# Editing a nanobody against an RNA-directed RNA polymerase

The target is an RNA-directed RNA polymerase from Prymnesiales, possibly a single domain of it.

Target sequence: MTRLKPRNTQGTAVGDVSIARERRVHFAIYFPVEANVQPVHMFFSRFAAGDKVLSAACREGGLSLDRGRLVGSPERLNLFTMDGDLLRVDLELDAHLGSTLQPSSVLILEKGNRVPDYRLDEIRQSVSQREQGGCGIQ

Starting nanobody binder, numbered sequentially along the chain: QVQLQESGGGLVQAGGSLRLSCAASGNISSINTMGWYRQAPGKEREFVAGIFDDTTYYADSVKGRFTISRDNAKNTVYLQMNSLKPEDTAVYYCAAFSLAIIKFYWGQGTQVTVSS

Modelled complex:
């Protein structure tokens, strides 16, 4: 094996292929449990507005939005990091990279202002090699 | 199964430099990203630098001072740390992520101590 970053051969990454490769940031997107959709590999420009990223994720999850809200629900849908930090829809992804958002990681789509603790723990365990934290990860 | 082994940590005076290495082995064909995180005592782990494909990313606190690079022939990622400050003192962890199976892998960590 001569490469540390093999080409993605296990599925189709969803994203705009016209985005220059060096501007792309990649995420595994987890959807609300009620959407009954498996996580999807998506990529975006690092300069994409958060509302565009949110809309694209909702489309891939089959979630209908009306003015940022799930149709039939009073709560907004939001994207969150594995640490539970909200991605602001009024900012570009680049504003979060280098602080709360790691490039090439996980984003969680969920209703409301936070990810429920049980869901956050479930996702963290799903992506971790260790049963509990360890190298500072919890 | 992926194993990551860090090396190159140590004690250095402020203003100095260190180069960290992380060698990857095992089933590395699915790894999309390698990078570095750090954790100071009593603090949460924070992202330092990462490389995906040929694109590099840096935490704001290290931009201009740290450079991440890789040697694909050796399956190794490097972190060149220049102009070190006492606040860079931490255990530095190599990390890898596979988007295909959605898994993170972590090394054991290497201590970096920057004295004033």
């Amino acid at each position: 094996m001569t490469r540390l970053k093999p080409r993605n051969t296990q599925g189709t990454a969803v994203g705009d292929v016209s985005i220059a490769r060096e501007r792309r940031v990649h995420f595994a997107i987890y959807f609300p449990v009620e959407a009954n959709v498996q996580p999807v590999h998506m990529f975006f420009s690092r300069f994409a507005a958060g509302d565009k990223v949110l809309s694209a994720a909702c489309r891939e999850g089959g979630l209908s939005l009306d003015r940022g809200r799930l149709v039939g629900s009073p709560e907004r849908l939001n994207l969150f990091t594995m640490d539970g930090d909200l991605l602001r829809v009024d900012l570009e992804l680049d504003a979060h990279l280098g602080s709360t958002l790691q490039p090439s990681s996980v984003l969680i789509l969920e209703k409301g202002n936070r990810v429920p603790d049980y869901r956050l723990d479930e996702i963290r365990q799903s992506v971790s090699q260790r049963e509990q934290g360890g190298c500072g990860i919890q | 199964q992926v194993q990551l082994q860090e090396s190159g940590g140590g004690l250095v005076q402020a203003g100095g430099s260190l180069r960290l290495s992380c060698a990857a082995s095992g089933n590395i064909s699915s790894i999309n990203t390698m990078g570095w995180y750090r954790q100071a005592p009593g603090k949460e782990r924070e992202f330092v630098a990462g490389i995906f494909d040929d694109t590099t990313y840096y935490a704001d606190s290290v931009k201009g001072r740290f450079t991440i690079s890789r040697d694909n022939a050796k399956n190794t990622v490097y972190l060149q740390m220049n102009s070190l400050k006492p606040e860079d003192t931490a255990v530095y962890y190599c990390a890898a992520f596979s988007l295909a199976i959605i898994k993170f892998y972590w090394g054991q960590g290497t201590q970096v101590t920057v004295s004033s």

All structures and outcomes here are computed predictions, untested by experiment.

## 1. Asp53 to Trp

In the binder's CDR2 loop, Asp53 forms a salt bridge with target Arg21. Does a candidate with Trp here enhance binding?

Result: No, predicted binding falls sharply. No reliable pose emerges, but trading a charge pair for a bulky ring is a likely cause.

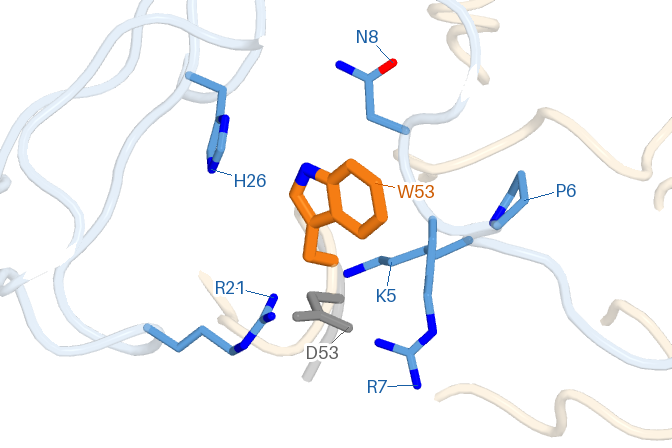
Asp53 (gray) to Trp (orange), overlaid on the earlier pose near target Arg7 and Arg21 (blue). Throughout, dashed lines are the polar contacts of just the one model drawn; the description keeps to bonds found in a majority of the models.

## 2. Ile51 to Met

Binder Ile51, in CDR2, makes no steady target contact. What is the expected effect of Met?

Result: Essentially none is expected. The pose shifts, but Met also lacks a lasting contact, which may explain the tie. The starting nanobody remains the working design.

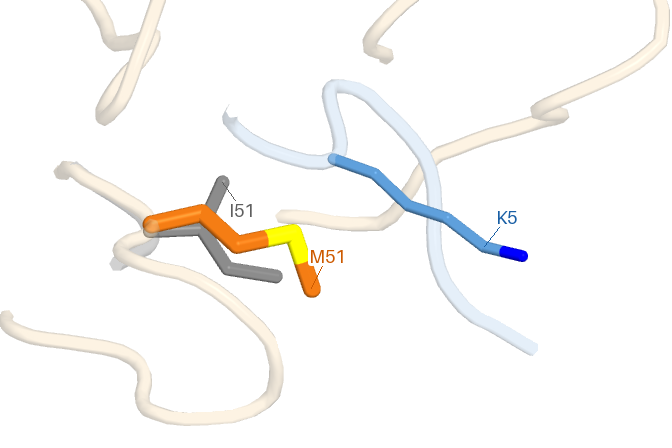
Ile51 to Met, with target Lys5.

## 3. Asn32 to Tyr and Phe104 to Met

Binder Asn32, in CDR1, has no steady partner. Phe104, in CDR3, rests against target Met82, Ser105 and Val127, sharing a backbone hydrogen bond with the last. Do these edits strengthen, weaken or preserve binding?

Result: They weaken it, by this estimate. The candidate's placement is uncertain; losing the Phe ring may matter, but either edit could be responsible.

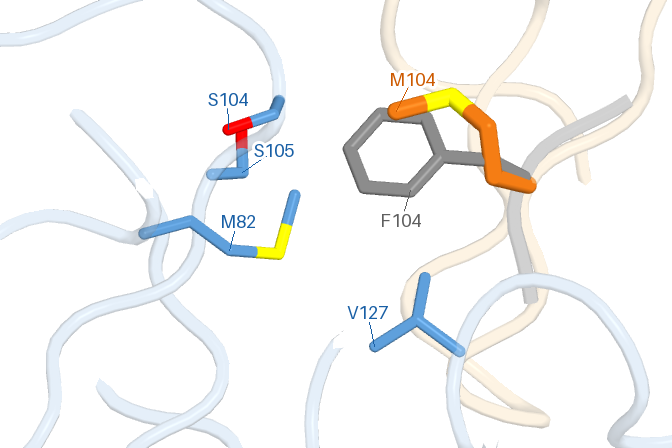
Phe104 to Met, with target Met82, Ser105 and Val127.

## 4. Ile51 to Phe and Tyr57 to Ile

In CDR2, Ile51 has no stable contact, while Tyr57 hydrogen-bonds to the target's Arg24 backbone and touches its Val25 and Pro103. Does this pair of edits weaken binding?

Result: Yes, severely, in the prediction. No trustworthy pose is found. Ile cannot replace Tyr's hydroxyl, and Phe might crowd the loop, but their effects cannot be separated.

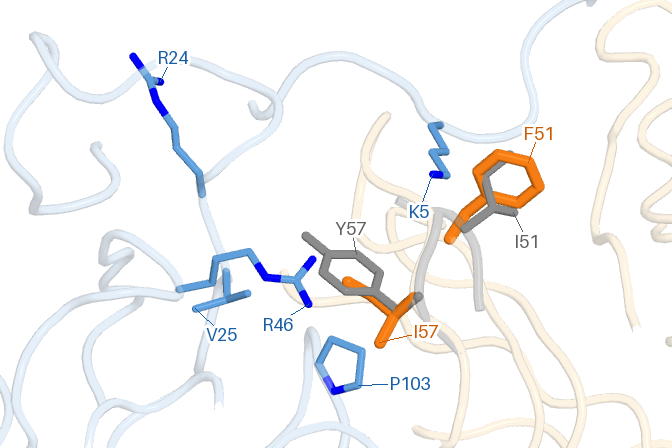
Ile51 to Phe and Tyr57 to Ile, overlaid on the earlier pose with target Lys5, Arg24, Val25 and Pro103.

## 5. Phe52 to Leu

The binder's Phe52, in CDR2, lies against target His26. Does Leu improve binding?

Result: No, it makes predicted binding worse. The pose is unresolved, though a flat aromatic ring plausibly suits the histidine better than a branched chain does.

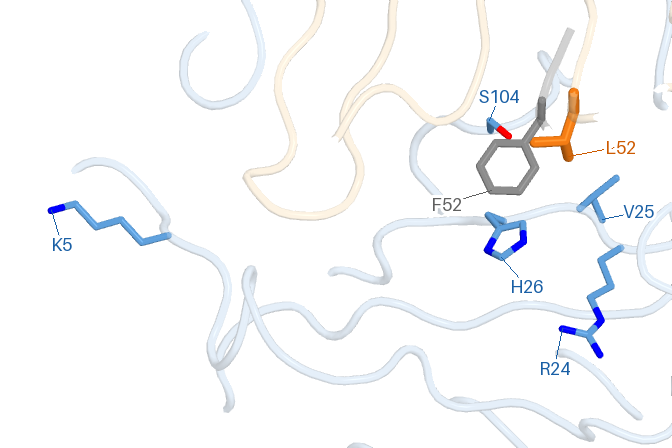
Phe52 to Leu, with target Arg24, His26 and Ser104.

## 6. Phe52 to Gln

The working design still has Phe52 against target His26. Does polar Gln enhance binding?

Result: No, it reduces modelled binding, again without a dependable pose. Hydrogen-bonding ability apparently does not compensate for the ring.

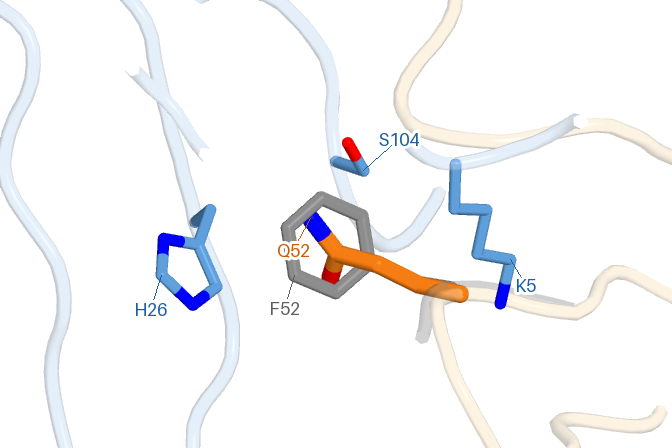
Phe52 to Gln, overlaid on the earlier pose with target His26 and Ser104.

## 7. Asn32 to Asp

Binder Asn32 has no consistent hold on the target. What should we expect from Asp, its negatively charged counterpart?

Result: It is expected to enhance binding. Asp32 meets target Arg7 and Thr9, forming a salt bridge with the arginine, and binder Phe52 also reaches that threonine. Since the side chain's shape hardly changes, charge is the likely cause. This candidate becomes the working design.

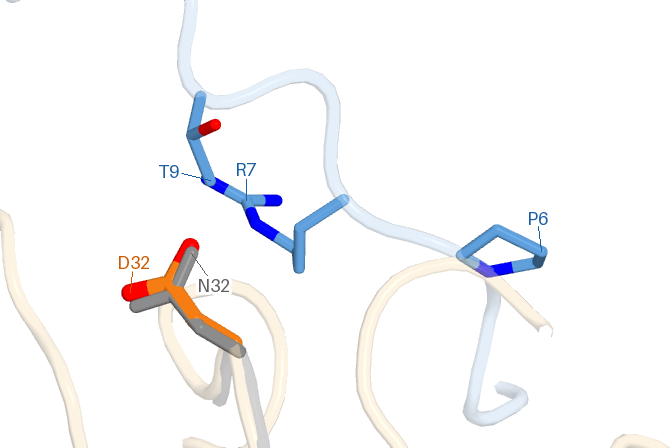
Asn32 to Asp, with target Pro6, Arg7 and Thr9.

## 8. Asp32 to Thr

Binder Asp32 now pairs with target Arg7 and touches Thr9 nearby. Would Thr strengthen, weaken or preserve binding?

Result: It weakens it greatly, by this estimate, leaving no convincing pose. Thr cannot form the salt bridge, and its branched shape may also suit the loop poorly.

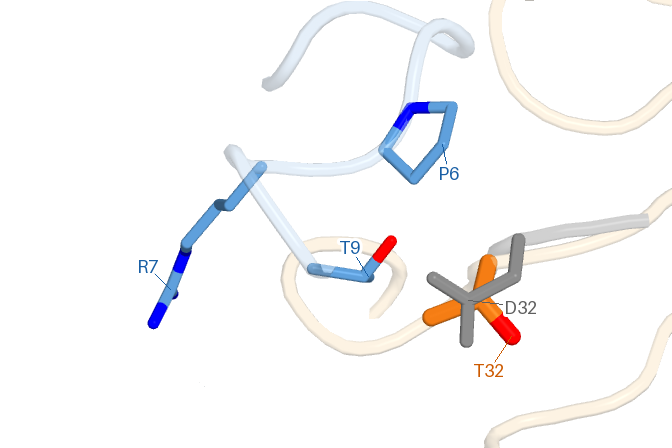
Asp32 to Thr, with target Pro6, Arg7 and Thr9.

## 9. Tyr57 to Trp

Binder Tyr57 currently hydrogen-bonds to the target's Arg24 backbone and leans on its Pro103. Does Trp weaken binding?

Result: No, predicted binding looks unaffected. Trp spreads across target Val25, Arg46, Leu97 and Pro103, but the hydrogen bond disappears and binder Phe52 loses target Thr9. Gains and losses may cancel, and Tyr stays.

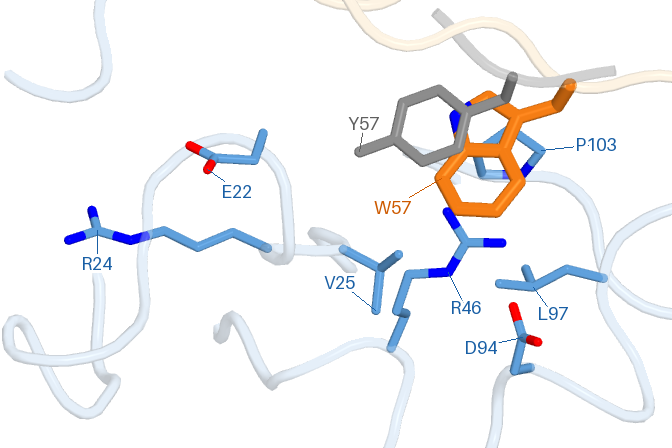
Tyr57 to Trp, with target Arg24, Val25, Arg46, Leu97 and Pro103.

## 10. Phe52 to Leu, alongside Asp32

In the working design, Phe52 touches target Thr9, His26 and Ser104. Does Leu improve binding in this setting?

Result: No, computed binding is worse again. Leu only grazes target Arg24, His26 and Pro103, suggesting that it cannot fill the ring's space.

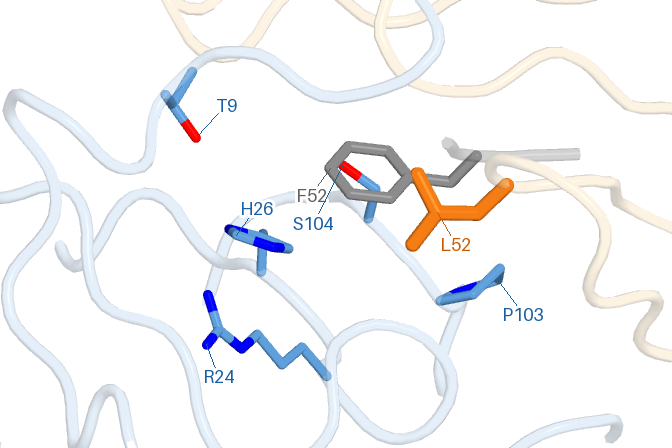
Phe52 to Leu, with target Thr9, Arg24, His26, Pro103 and Ser104.

## 11. Phe52 to Lys

Binder Phe52 keeps its contacts with target Thr9, His26 and Ser104. Does the Lys candidate enhance binding?

Result: No, predicted binding drops steeply, and the pose is uncertain. Lys removes the ring and may add the cost of partly burying a charge.

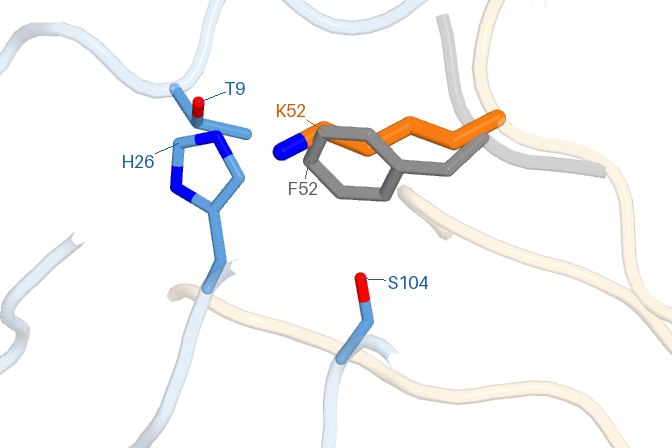
Phe52 to Lys, overlaid on the earlier pose with target Thr9, His26 and Ser104.

## 12. Ile28 to Leu and Leu99 to Lys

Ile28, in CDR1, touches target Thr2 and Leu4. Leu99, in CDR3, sits against target His26, Phe27 and His41. What is the expected effect of editing both?

Result: Binding is expected to diminish greatly. No reliable pose is available. A charge in that aromatic patch is a plausible cause, although the edit at position 28 may contribute.

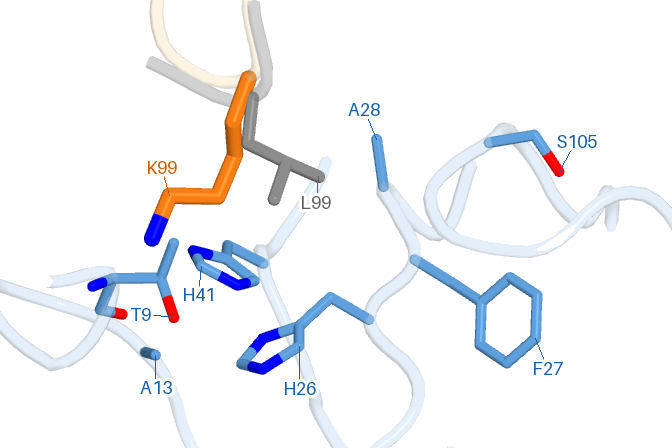
Leu99 to Lys, overlaid on the earlier pose with target His26, Phe27 and His41.

## 13. Leu99 to Phe and Lys103 to Arg

Binder Leu99 faces target His26, Phe27 and His41. Lys103, also in CDR3, hydrogen-bonds to the target's Ser126 backbone and touches its Val127. Does this candidate strengthen, weaken or preserve binding?

Result: It strengthens it greatly, by this estimate, and both edits are kept. Phe99 retains the old partners and adds target Ala28 and Ser104. Arg103 lies against target Val127 and Ser128 without the hydrogen bond.

Elsewhere, binder Asp60 reaches target Gly98, binder Thr33 loses its hydrogen bond to target Ser104, and binder Phe52 leaves target Thr9. Fuller packing by the new ring could explain the gain, but neither edit is tested alone.

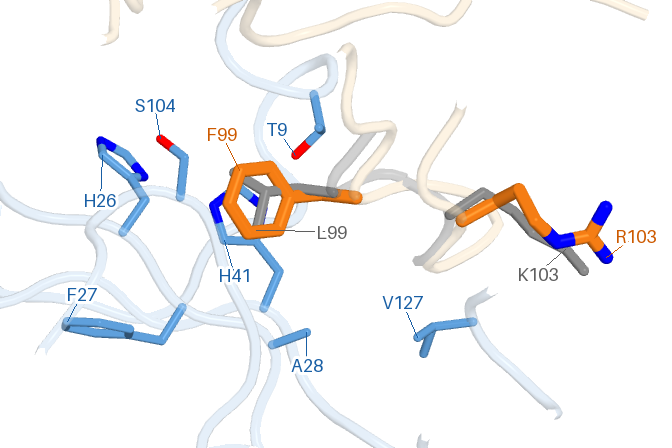
Leu99 to Phe and Lys103 to Arg, with target His26, Phe27, Ala28, His41 and Val127.

## 14. Thr55 to Ile and Ala100 to Glu

Thr55, in CDR2, contacts target Glu22, while Ala100, in CDR3, just brushes target Thr9. Do these edits weaken binding?

Result: No, they strengthen predicted binding, and both join the working design. The pose shifts, Ile55 rests on target Arg21 and Glu22, and Glu100 finds no steady partner. Ile may suit the carbon stems of those charged target residues, though the credit cannot be divided between the edits.

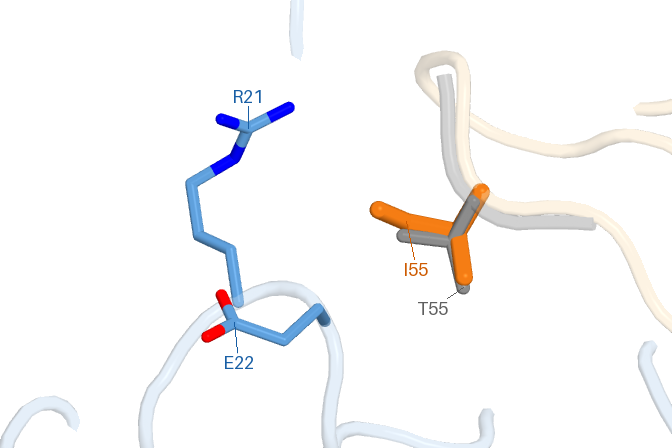
Thr55 to Ile, with target Arg21 and Glu22.

## 15. Thr33 to Ser

Binder Thr33, in CDR1, sits against target Ser104. Does the smaller Ser improve binding?

Result: Yes, in the model, and the edit is carried forward. Ser33 only skims target Ser104, but binder Tyr57 and Phe97 gain contact with target Val25 and Ser105, respectively. Removing a methyl group may let those rings settle closer.

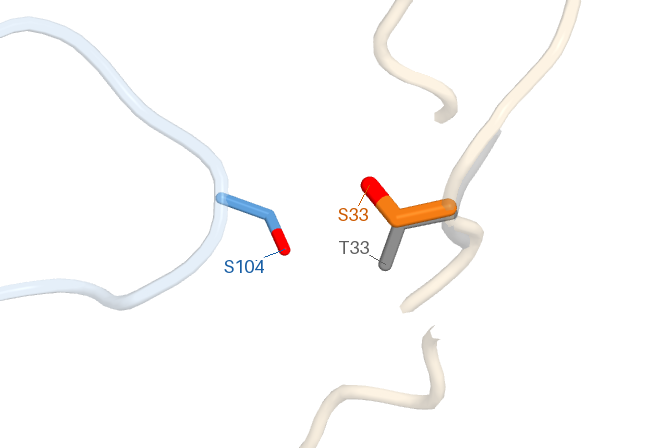
Thr33 to Ser, with target Ser104.

## 16. Ile31 to Tyr

Binder Ile31, in CDR1, touches target Leu4. Does Tyr enhance binding?

Result: No, predicted binding is about the same. Tyr makes no lasting contact, suggesting that this position contributes little. Ile stays.

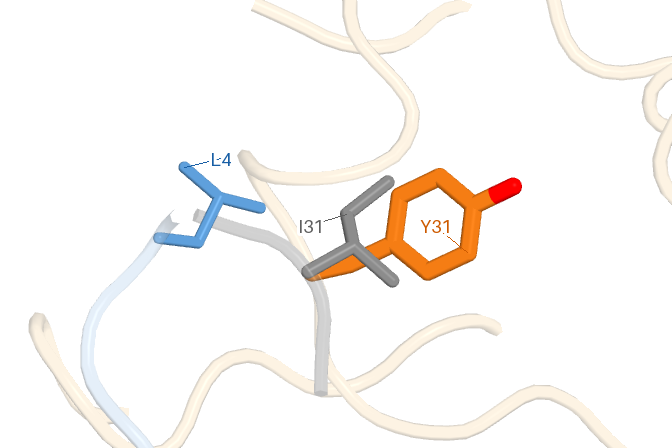
Ile31 to Tyr, with target Leu4.

## What this target wants from a binder

Candidate 15 is the best overall, with a confidently modelled interface and far better predicted binding than the start. It carries Asn32 to Asp, Thr33 to Ser, Thr55 to Ile, Leu99 to Phe, Ala100 to Glu and Lys103 to Arg.

Final sequence: QVQLQESGGGLVQAGGSLRLSCAASGNISSIDSMGWYRQAPGKEREFVAGIFDDITYYADSVKGRFTISRDNAKNTVYLQMNSLKPEDTAVYYCAAFSFEIIRFYWGQGTQVTVSS

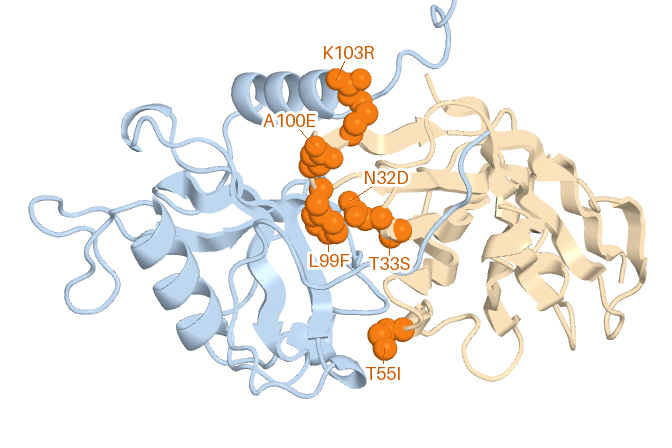
The final complex, with the target pale blue, the binder pale orange and the edited side chains as orange spheres.

The predictions favor an aromatic binding surface: Phe52 and Phe99 around target His26, Tyr57 or Trp near target Pro103, and Phe104 against target Met82 and Val127. Support for positions 99 and 104 comes from paired edits, as it does for Ile55, Glu100 and Arg103. Binder Tyr37, Phe47, Phe97 and Ile102 add packing that no edit probes.

They also favor a small Ser at binder position 33 and Asp at 32 and 53. Asp53 keeps its salt bridge to target Arg21, although Asp32's bridge to target Arg7 is not evident in the final model. The changes to avoid, by these predictions, are removing the ring at 52, replacing Asp32 with Thr or Asp53 with Trp, and probably placing Lys at 99.